Scientist: The target is a lambda phage protein from Shewanella.

Its sequence is: MPSKEIKTIGTDEYVSVNQLYNIPVGTAFNIQVQFMYGVRAHFGASKPPVETVAYRIIPALLTELYYVEQGSEELFLLGHAAPAHIQVEV

The starting nanobody, numbered sequentially rather than by an antibody scheme, is: QVQLQESGGGLVQPGGSLRLSCAASGRISSNNSMSWFRQAPGKEREFVAVAPSNTDKTFYADSVQGRFTVSRDDAKNTVYLQMNSLKPEDTAVYYCAILDFDEDNNPSLYWGQGTQVTVSS

Co-folded model of the target and the binder:
């Protein structure tokens, strides 16, 4: 499957990966988080506030993919300490 | 191979301004990201600013927001950092970085050698 366009995730507000790439919620996909440090990841029904503690870190690793399982909730990302570049494979 | 050359560093008083430049030689695709980092003595390298090629939006570290402006001149494969209202805590070696994506979206990361910025009375 061809990779989707590279997008930049900032630090000002969480961004829905599903909306950004037109991926239906519940669809499995891979995400590569690139340069700078990584992202804060929140699965949920709605965009969380920037100060939420309900997240996990996906580190920026140039050659590794993070798998989002089929049936997952909507994925929201925030740049961790810096913006991050991402791409997805559906 | 891409090589990055920073320039424009120096000694400046608090409240002053400097403009950094970073010129890339070699082939860079139209799909890339040009950024600035800095490293003060005894600290880890930290993000300063980034200008991706596929948007006009620029991004900044909180510590420099409103004082620094990143811009690019794609015809010259050059990224700039305009630094205003400089403070002693901005003292660091400033590095440019380019993340270049080939037609298959494979990334390559290039770093410059750094330019010293010193903000002191």
């Amino acid at each position: 499957m061809p990779s989707k366009e590279i997008k930049t995730i900032g630090t000002d507000e969480y961004v829905s990966v599903n909306q950004l790439y037109n991926i239906p919620v519940g669809t499995a996909f891979n995400i590569q988080v690139q340069f700078m440090y990584g992202v804060r990841a929140h699965f949920g029904a709605s965009k969380p506030p920037v100060e939420t503690v309900a997240y996990r870190i996906i580190p920026a690793l140039l050659t590794e993919l993070y798998y989002v399982e089929q049936g997952s909730e909507e994925l929201f990302l925030l740049g961790h300490a810096a913006p991050a570049h991402i791409q997805v494979e559906v | 191979q891409v090589q990055l050359q920073e320039s424009g560093g120096g000694l400046v008083q608090p409240g002053g301004s400097l403009r950094l430049s970073c010129a890339a030689s070699g082939r860079i695709s139209s799909n890339n990201s040009m950024s600035w980092f800095r490293q003060a003595p005894g600290k880890e390298r930290e993000f300063v600013a980034v200008a991706p090629s596929n948007t006009d939006k620029t991004f900044y570290a909180d510590s420099v927001q409103g004082r620094f402006t990143v811009s690019r001149d794609d015809a010259k494969n050059t990224v700039y950092l305009q630094m205003n209202s400089l403070k002693p805590e901005d003292t660091a070696v400033y590095y440019c970085a380019i993340l270049d994506f080939d037609e298959d979206n494979n990334p390559s990361l290039y770093w410059g050698q750094g330019t010293q910025v010193t903000v002191s009375s």

Where does it sit?

Colleague: On strands and loops around the target's hydrophobic F35, M36, Y37 and P83. Every structure and binding outcome here is computed, not measured. Each step modifies the baseline, the best design so far.

Scientist: The first replacements are L99N and F101H, in CDR3. Binder L99 touches target F35, and F101 touches target I6 and Q34. What happens?

Colleague: Predicted binding is far weaker, with no reliable pose. Both replacements add polarity, probably sacrificing hydrophobic packing.

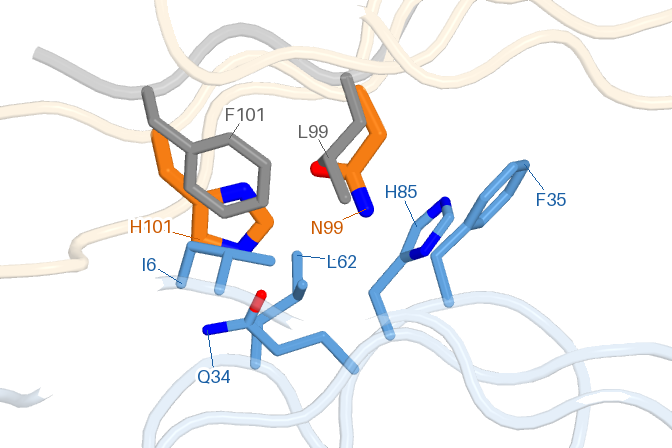
L99N and F101H overlaid on the earlier pose, with old side chains gray, new ones orange, and target I6, Q34 and F35 blue. Dashes in these pictures mark polar contacts in a single prediction; the text follows the consensus of the predictions, so the two can differ.

Scientist: What about F59N in CDR2 and L109F in CDR3? F59 rests on target T8, G10 and P83, and L109 on F35.

Colleague: That scores far below the baseline, and its placement is uncertain. Losing a ring at 59 or crowding at 109 could be responsible.

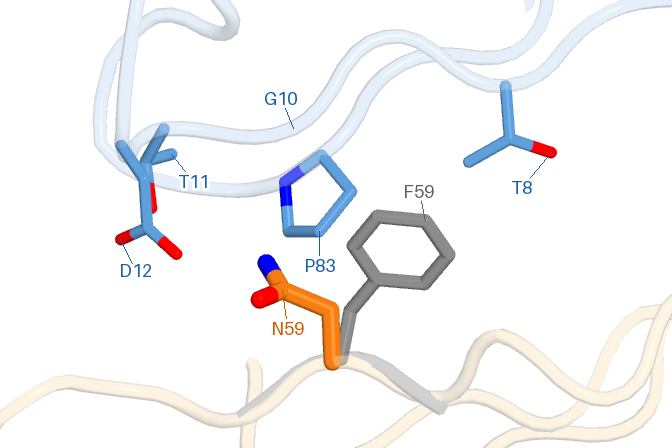
F59N overlaid on the earlier pose, near target T8, G10 and P83.

Scientist: And N105K with P107I, in CDR3? N105 grazes target S3, K4, I6 and Q87, while P107 meets L62.

Colleague: Much weaker predicted binding, without a dependable pose. Proline's rigidity may help shape this loop.

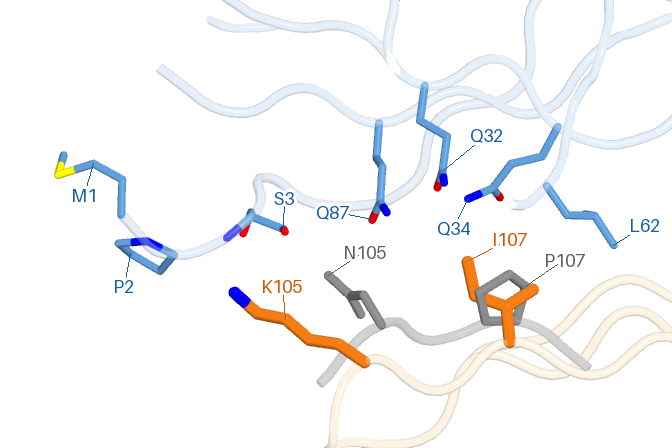
N105K and P107I overlaid on the earlier pose, near target S3 and L62.

Scientist: Next, P107A changes that proline alongside S35F in CDR1, where serine skims target F35 and M36.

Colleague: It falls far below the baseline, with no convincing placement. Phenylalanine may not fit, or alanine may loosen the loop.

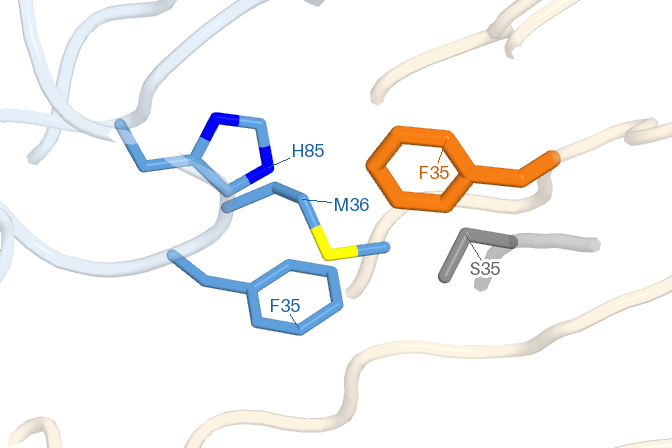
S35F beside target F35 and M36.

Scientist: How about F59W and L99I, at the contacts with target T8, G10 and P83, and with F35, respectively?

Colleague: Predicted binding is far stronger, making this the baseline. Both positions keep their partners, and binder P107 gains target Q34. Tryptophan's broader ring plausibly covers its patch better, though neither replacement is isolated.

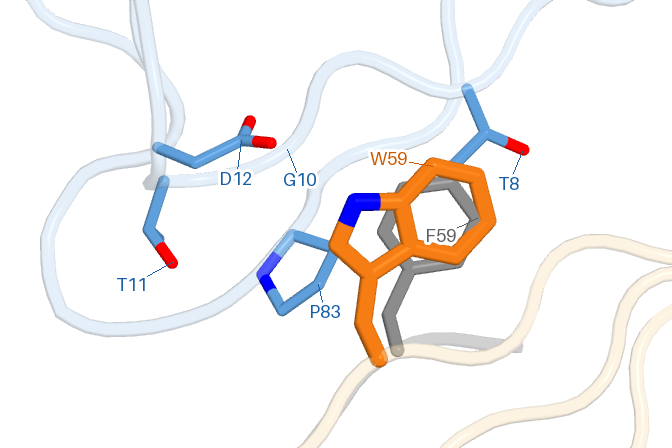
F59W beside target T8, G10 and P83.

Scientist: Then N54D in CDR2, with F101Q? N54 hydrogen-bonds to the target's I6 backbone, and F101 lies against I6 and Q34.

Colleague: This scores above the baseline and replaces it. D54 touches target E5 and K7 and hydrogen-bonds to T8. Q101 keeps target I6 and hydrogen-bonds to Q34, while binder I99 shifts from target F35 to Q34. This edge seems to suit polar groups, and K7 may welcome the negative charge.

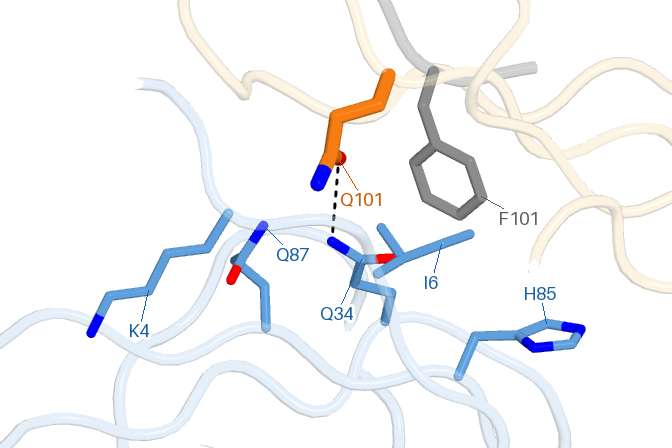
F101Q beside target I6, Q34 and Q87.

Scientist: What of N31V in CDR1, with N105L? N31 touches target E5 and I6, bonding to the latter's backbone, and N105 touches S3.

Colleague: Predicted binding weakens sharply. V31 has no lasting contact, and binder Q101 loses its bond to target Q34. Those losses may outweigh L105's contacts with target S3, K4 and Q87.

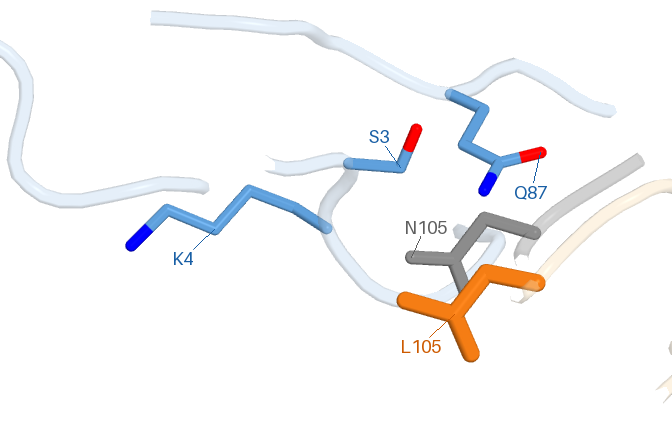
N105L beside target S3, K4 and Q87.

Scientist: Suppose that asparagine changes through N31L, together with I99L, where isoleucine touches target Q34 and H85.

Colleague: Predicted binding is stronger, and both carry forward. L31 keeps only target E5, but L99 reaches I6, Q34, F35 and H85. Binder Q101 trades its bond to target Q34 for the I6 backbone, and N105's backbone bonds to target Q87. Leucine may now fill the space at 99 better, though N31L could contribute.

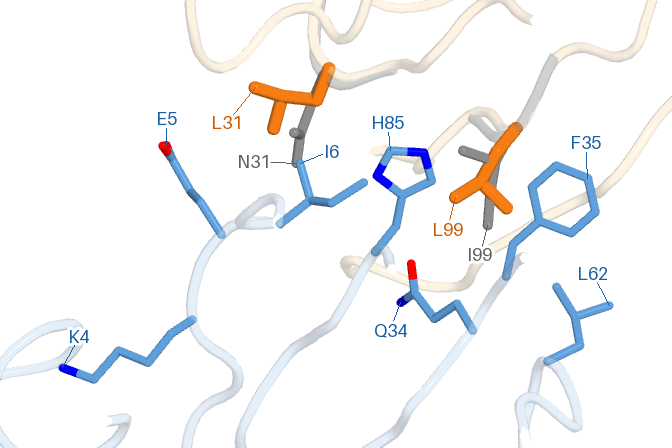
I99L and N31L beside target E5, I6, F35 and H85.

Scientist: And S33N in CDR1, with N105Q? S33 hydrogen-bonds to target H85, and N105 has that backbone bond to Q87.

Colleague: The pair scores below the baseline. N33 still bonds to target H85, but Q105 only brushes S3 and Q87, and binder Q101 loses its bond to target I6. CDR3 may be seated less well.

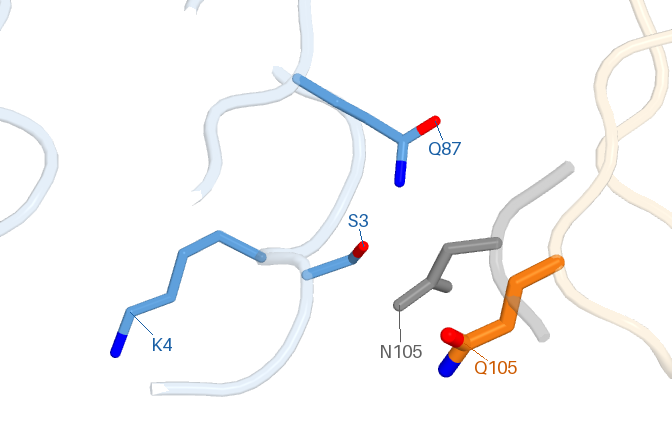
N105Q beside target S3 and Q87.

Scientist: What do Q101F and N105G do? Both old residues hydrogen-bond to target Q87, and Q101 also to the I6 backbone.

Colleague: They weaken predicted binding. F101 lies against target I6 and Q34, G105 hardly reaches Q87, and binder D54 loses contacts with target K7 and T8. The missing hydrogen bonds are a likely cost.

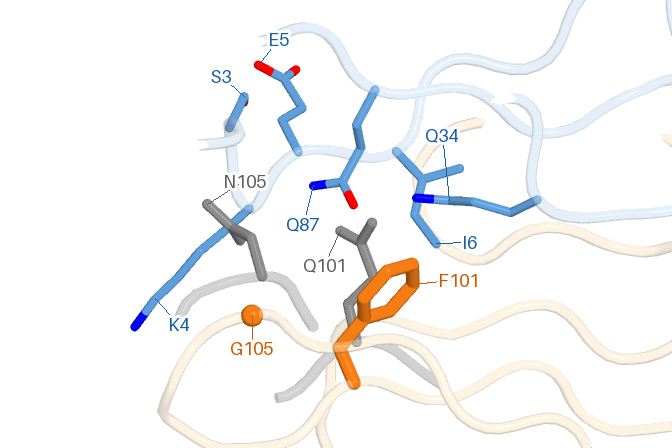
Q101F and N105G beside target I6, Q34 and Q87.

Scientist: Now Q101F comes with W59F, where tryptophan covers target T8, G10 and P83.

Colleague: This step scores far below the baseline. F59 keeps the same partners, while F101 again lacks glutamine's bonds. The steeper fall suggests the larger ring at 59 matters, although these two variants also differ at 105.

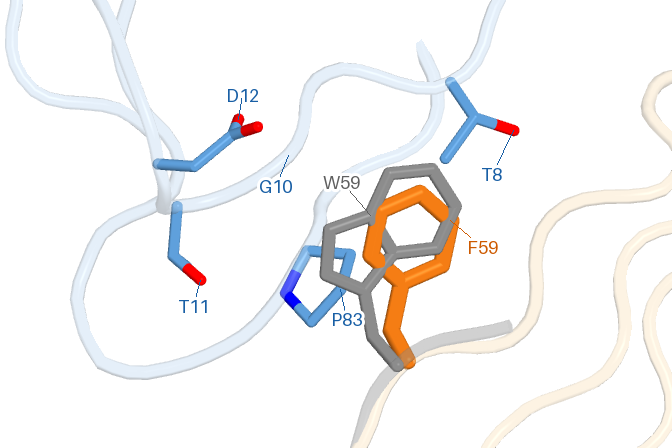
W59F beside target T8, G10 and P83.

Scientist: How do S33L and L99H fare? S33 bonds to target H85, and L99 nestles among I6, Q34, F35 and H85.

Colleague: Predicted binding is much weaker, and no trustworthy pose emerges. Leucine's side chain cannot hydrogen-bond, and histidine may be too polar for 99.

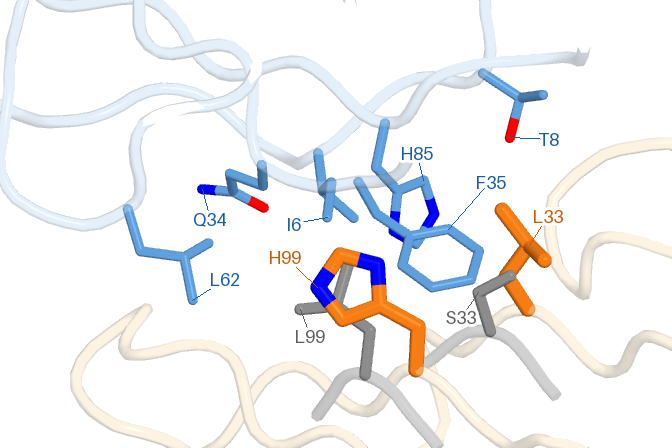
L99H and S33L beside target F35 and H85.

Scientist: Take V50H and W59K, in CDR2. V50 contacts target M36 and P83, next to tryptophan's patch.

Colleague: The score lands far below the baseline, with the pose unresolved. Burying polar or charged groups around target P83 is probably costly.

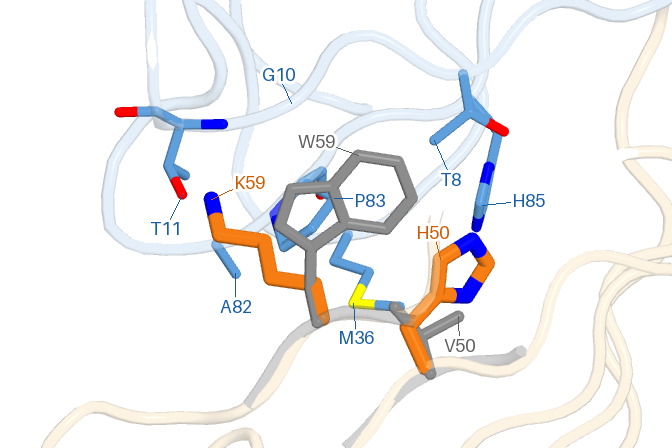
W59K and V50H overlaid on the earlier pose, near target T8, M36 and P83.

Scientist: What if S33N accompanies N105L, at the residues bonding to target H85 and Q87?

Colleague: Predicted binding is weaker. Both bonds survive, and L105 adds target S3 and K4, so local contacts don't explain it. Elsewhere, binder L99 loses target Q34 and P107 loses target Q32, which might matter.

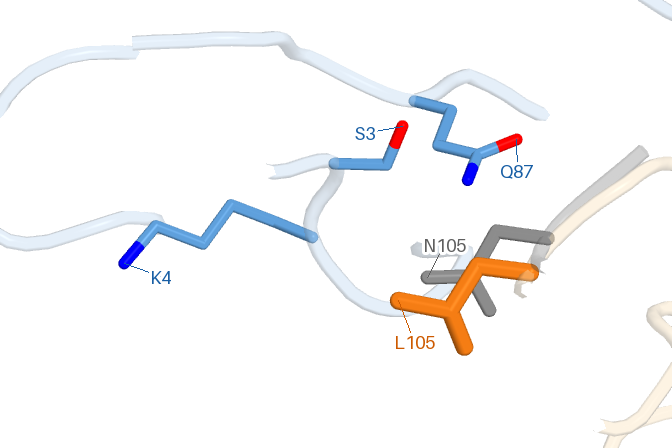
N105L beside target S3, K4 and Q87.

Scientist: And P107R with L109A? P107 touches target Q32, Q34 and L62, and L109 touches F35 and L62.

Colleague: Far below the baseline, with no settled placement. The pair probably strips nonpolar cover from target L62.

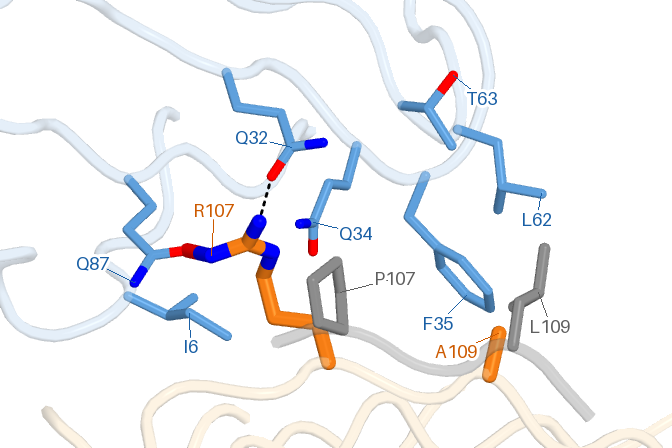
P107R and L109A overlaid on the earlier pose, near target Q34, F35 and L62.

Scientist: Consider K57I in CDR2, with L99T. K57 forms a salt bridge with target D12, and L99 contacts I6, Q34, F35 and H85.

Colleague: Predicted binding becomes far weaker, leaving the pose uncertain. Isoleucine cannot pair with a charge, and threonine may be too small and polar.

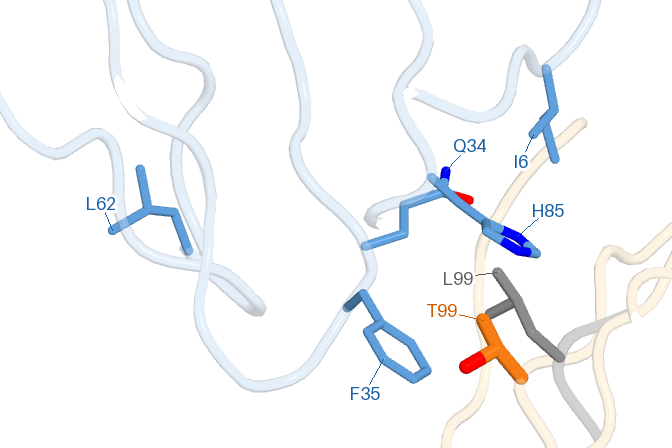
L99T beside target I6, F35 and H85.

Scientist: What about S35N and P107M? Serine lightly touches target F35 and M36, while proline meets Q32, Q34 and L62.

Colleague: They score far below the baseline. N35 presses against target F35 and M36, and M107 contacts I6, Q34 and Q87, leaving L62. Binder Q101 loses its bond to target Q87, so the larger side chains may disturb CDR3.

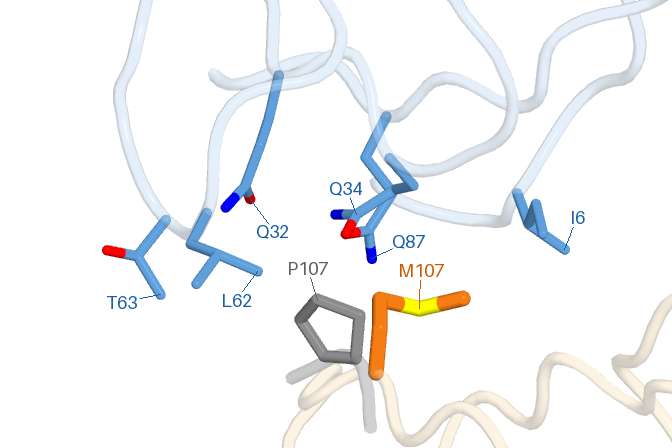
P107M beside target I6, Q34 and Q87.

Scientist: Which design is best overall?

Colleague: The one carrying N31L, N54D, F59W and F101Q, with leucine restored at 99. Its predicted binding is far stronger than the start's, and its interface is modelled confidently.

Its sequence is: QVQLQESGGGLVQPGGSLRLSCAASGRISSLNSMSWFRQAPGKEREFVAVAPSDTDKTWYADSVQGRFTVSRDDAKNTVYLQMNSLKPEDTAVYYCAILDQDEDNNPSLYWGQGTQVTVSS

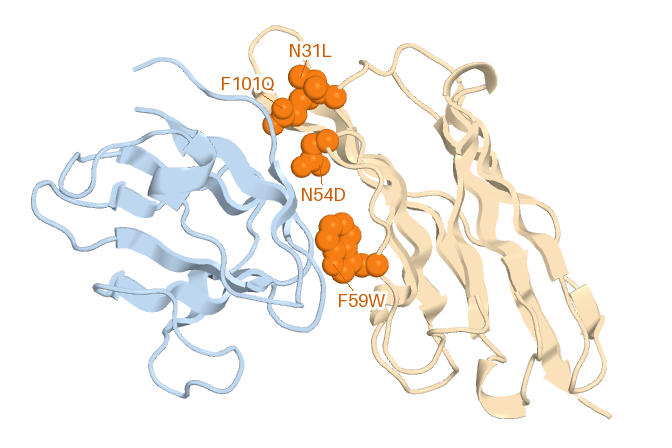
The final complex, with the target pale blue, the binder pale orange and side chains changed from the start as orange spheres.

Scientist: So what does this target want from a binder?

Colleague: The predictions favor a hydrophobic center: binder L99 and L109 against target F35, V50 against M36, P107 against L62, and a broad W59 ring over T8, G10 and P83. The binder's framework aromatics F37, F47 and W111 also cover this center, but are never varied.

Around it, they favor polar partners: binder S33 for target H85, D54 for K7 and T8, K57 for D12, Q101 for the I6 backbone and Q87, and N105's backbone for Q87.

They disfavor polar residues at binder positions 50, 59 and 99, larger ones at 33 and 35, and losing proline at 107. Because the replacements come in pairs, each single-position preference remains an inference.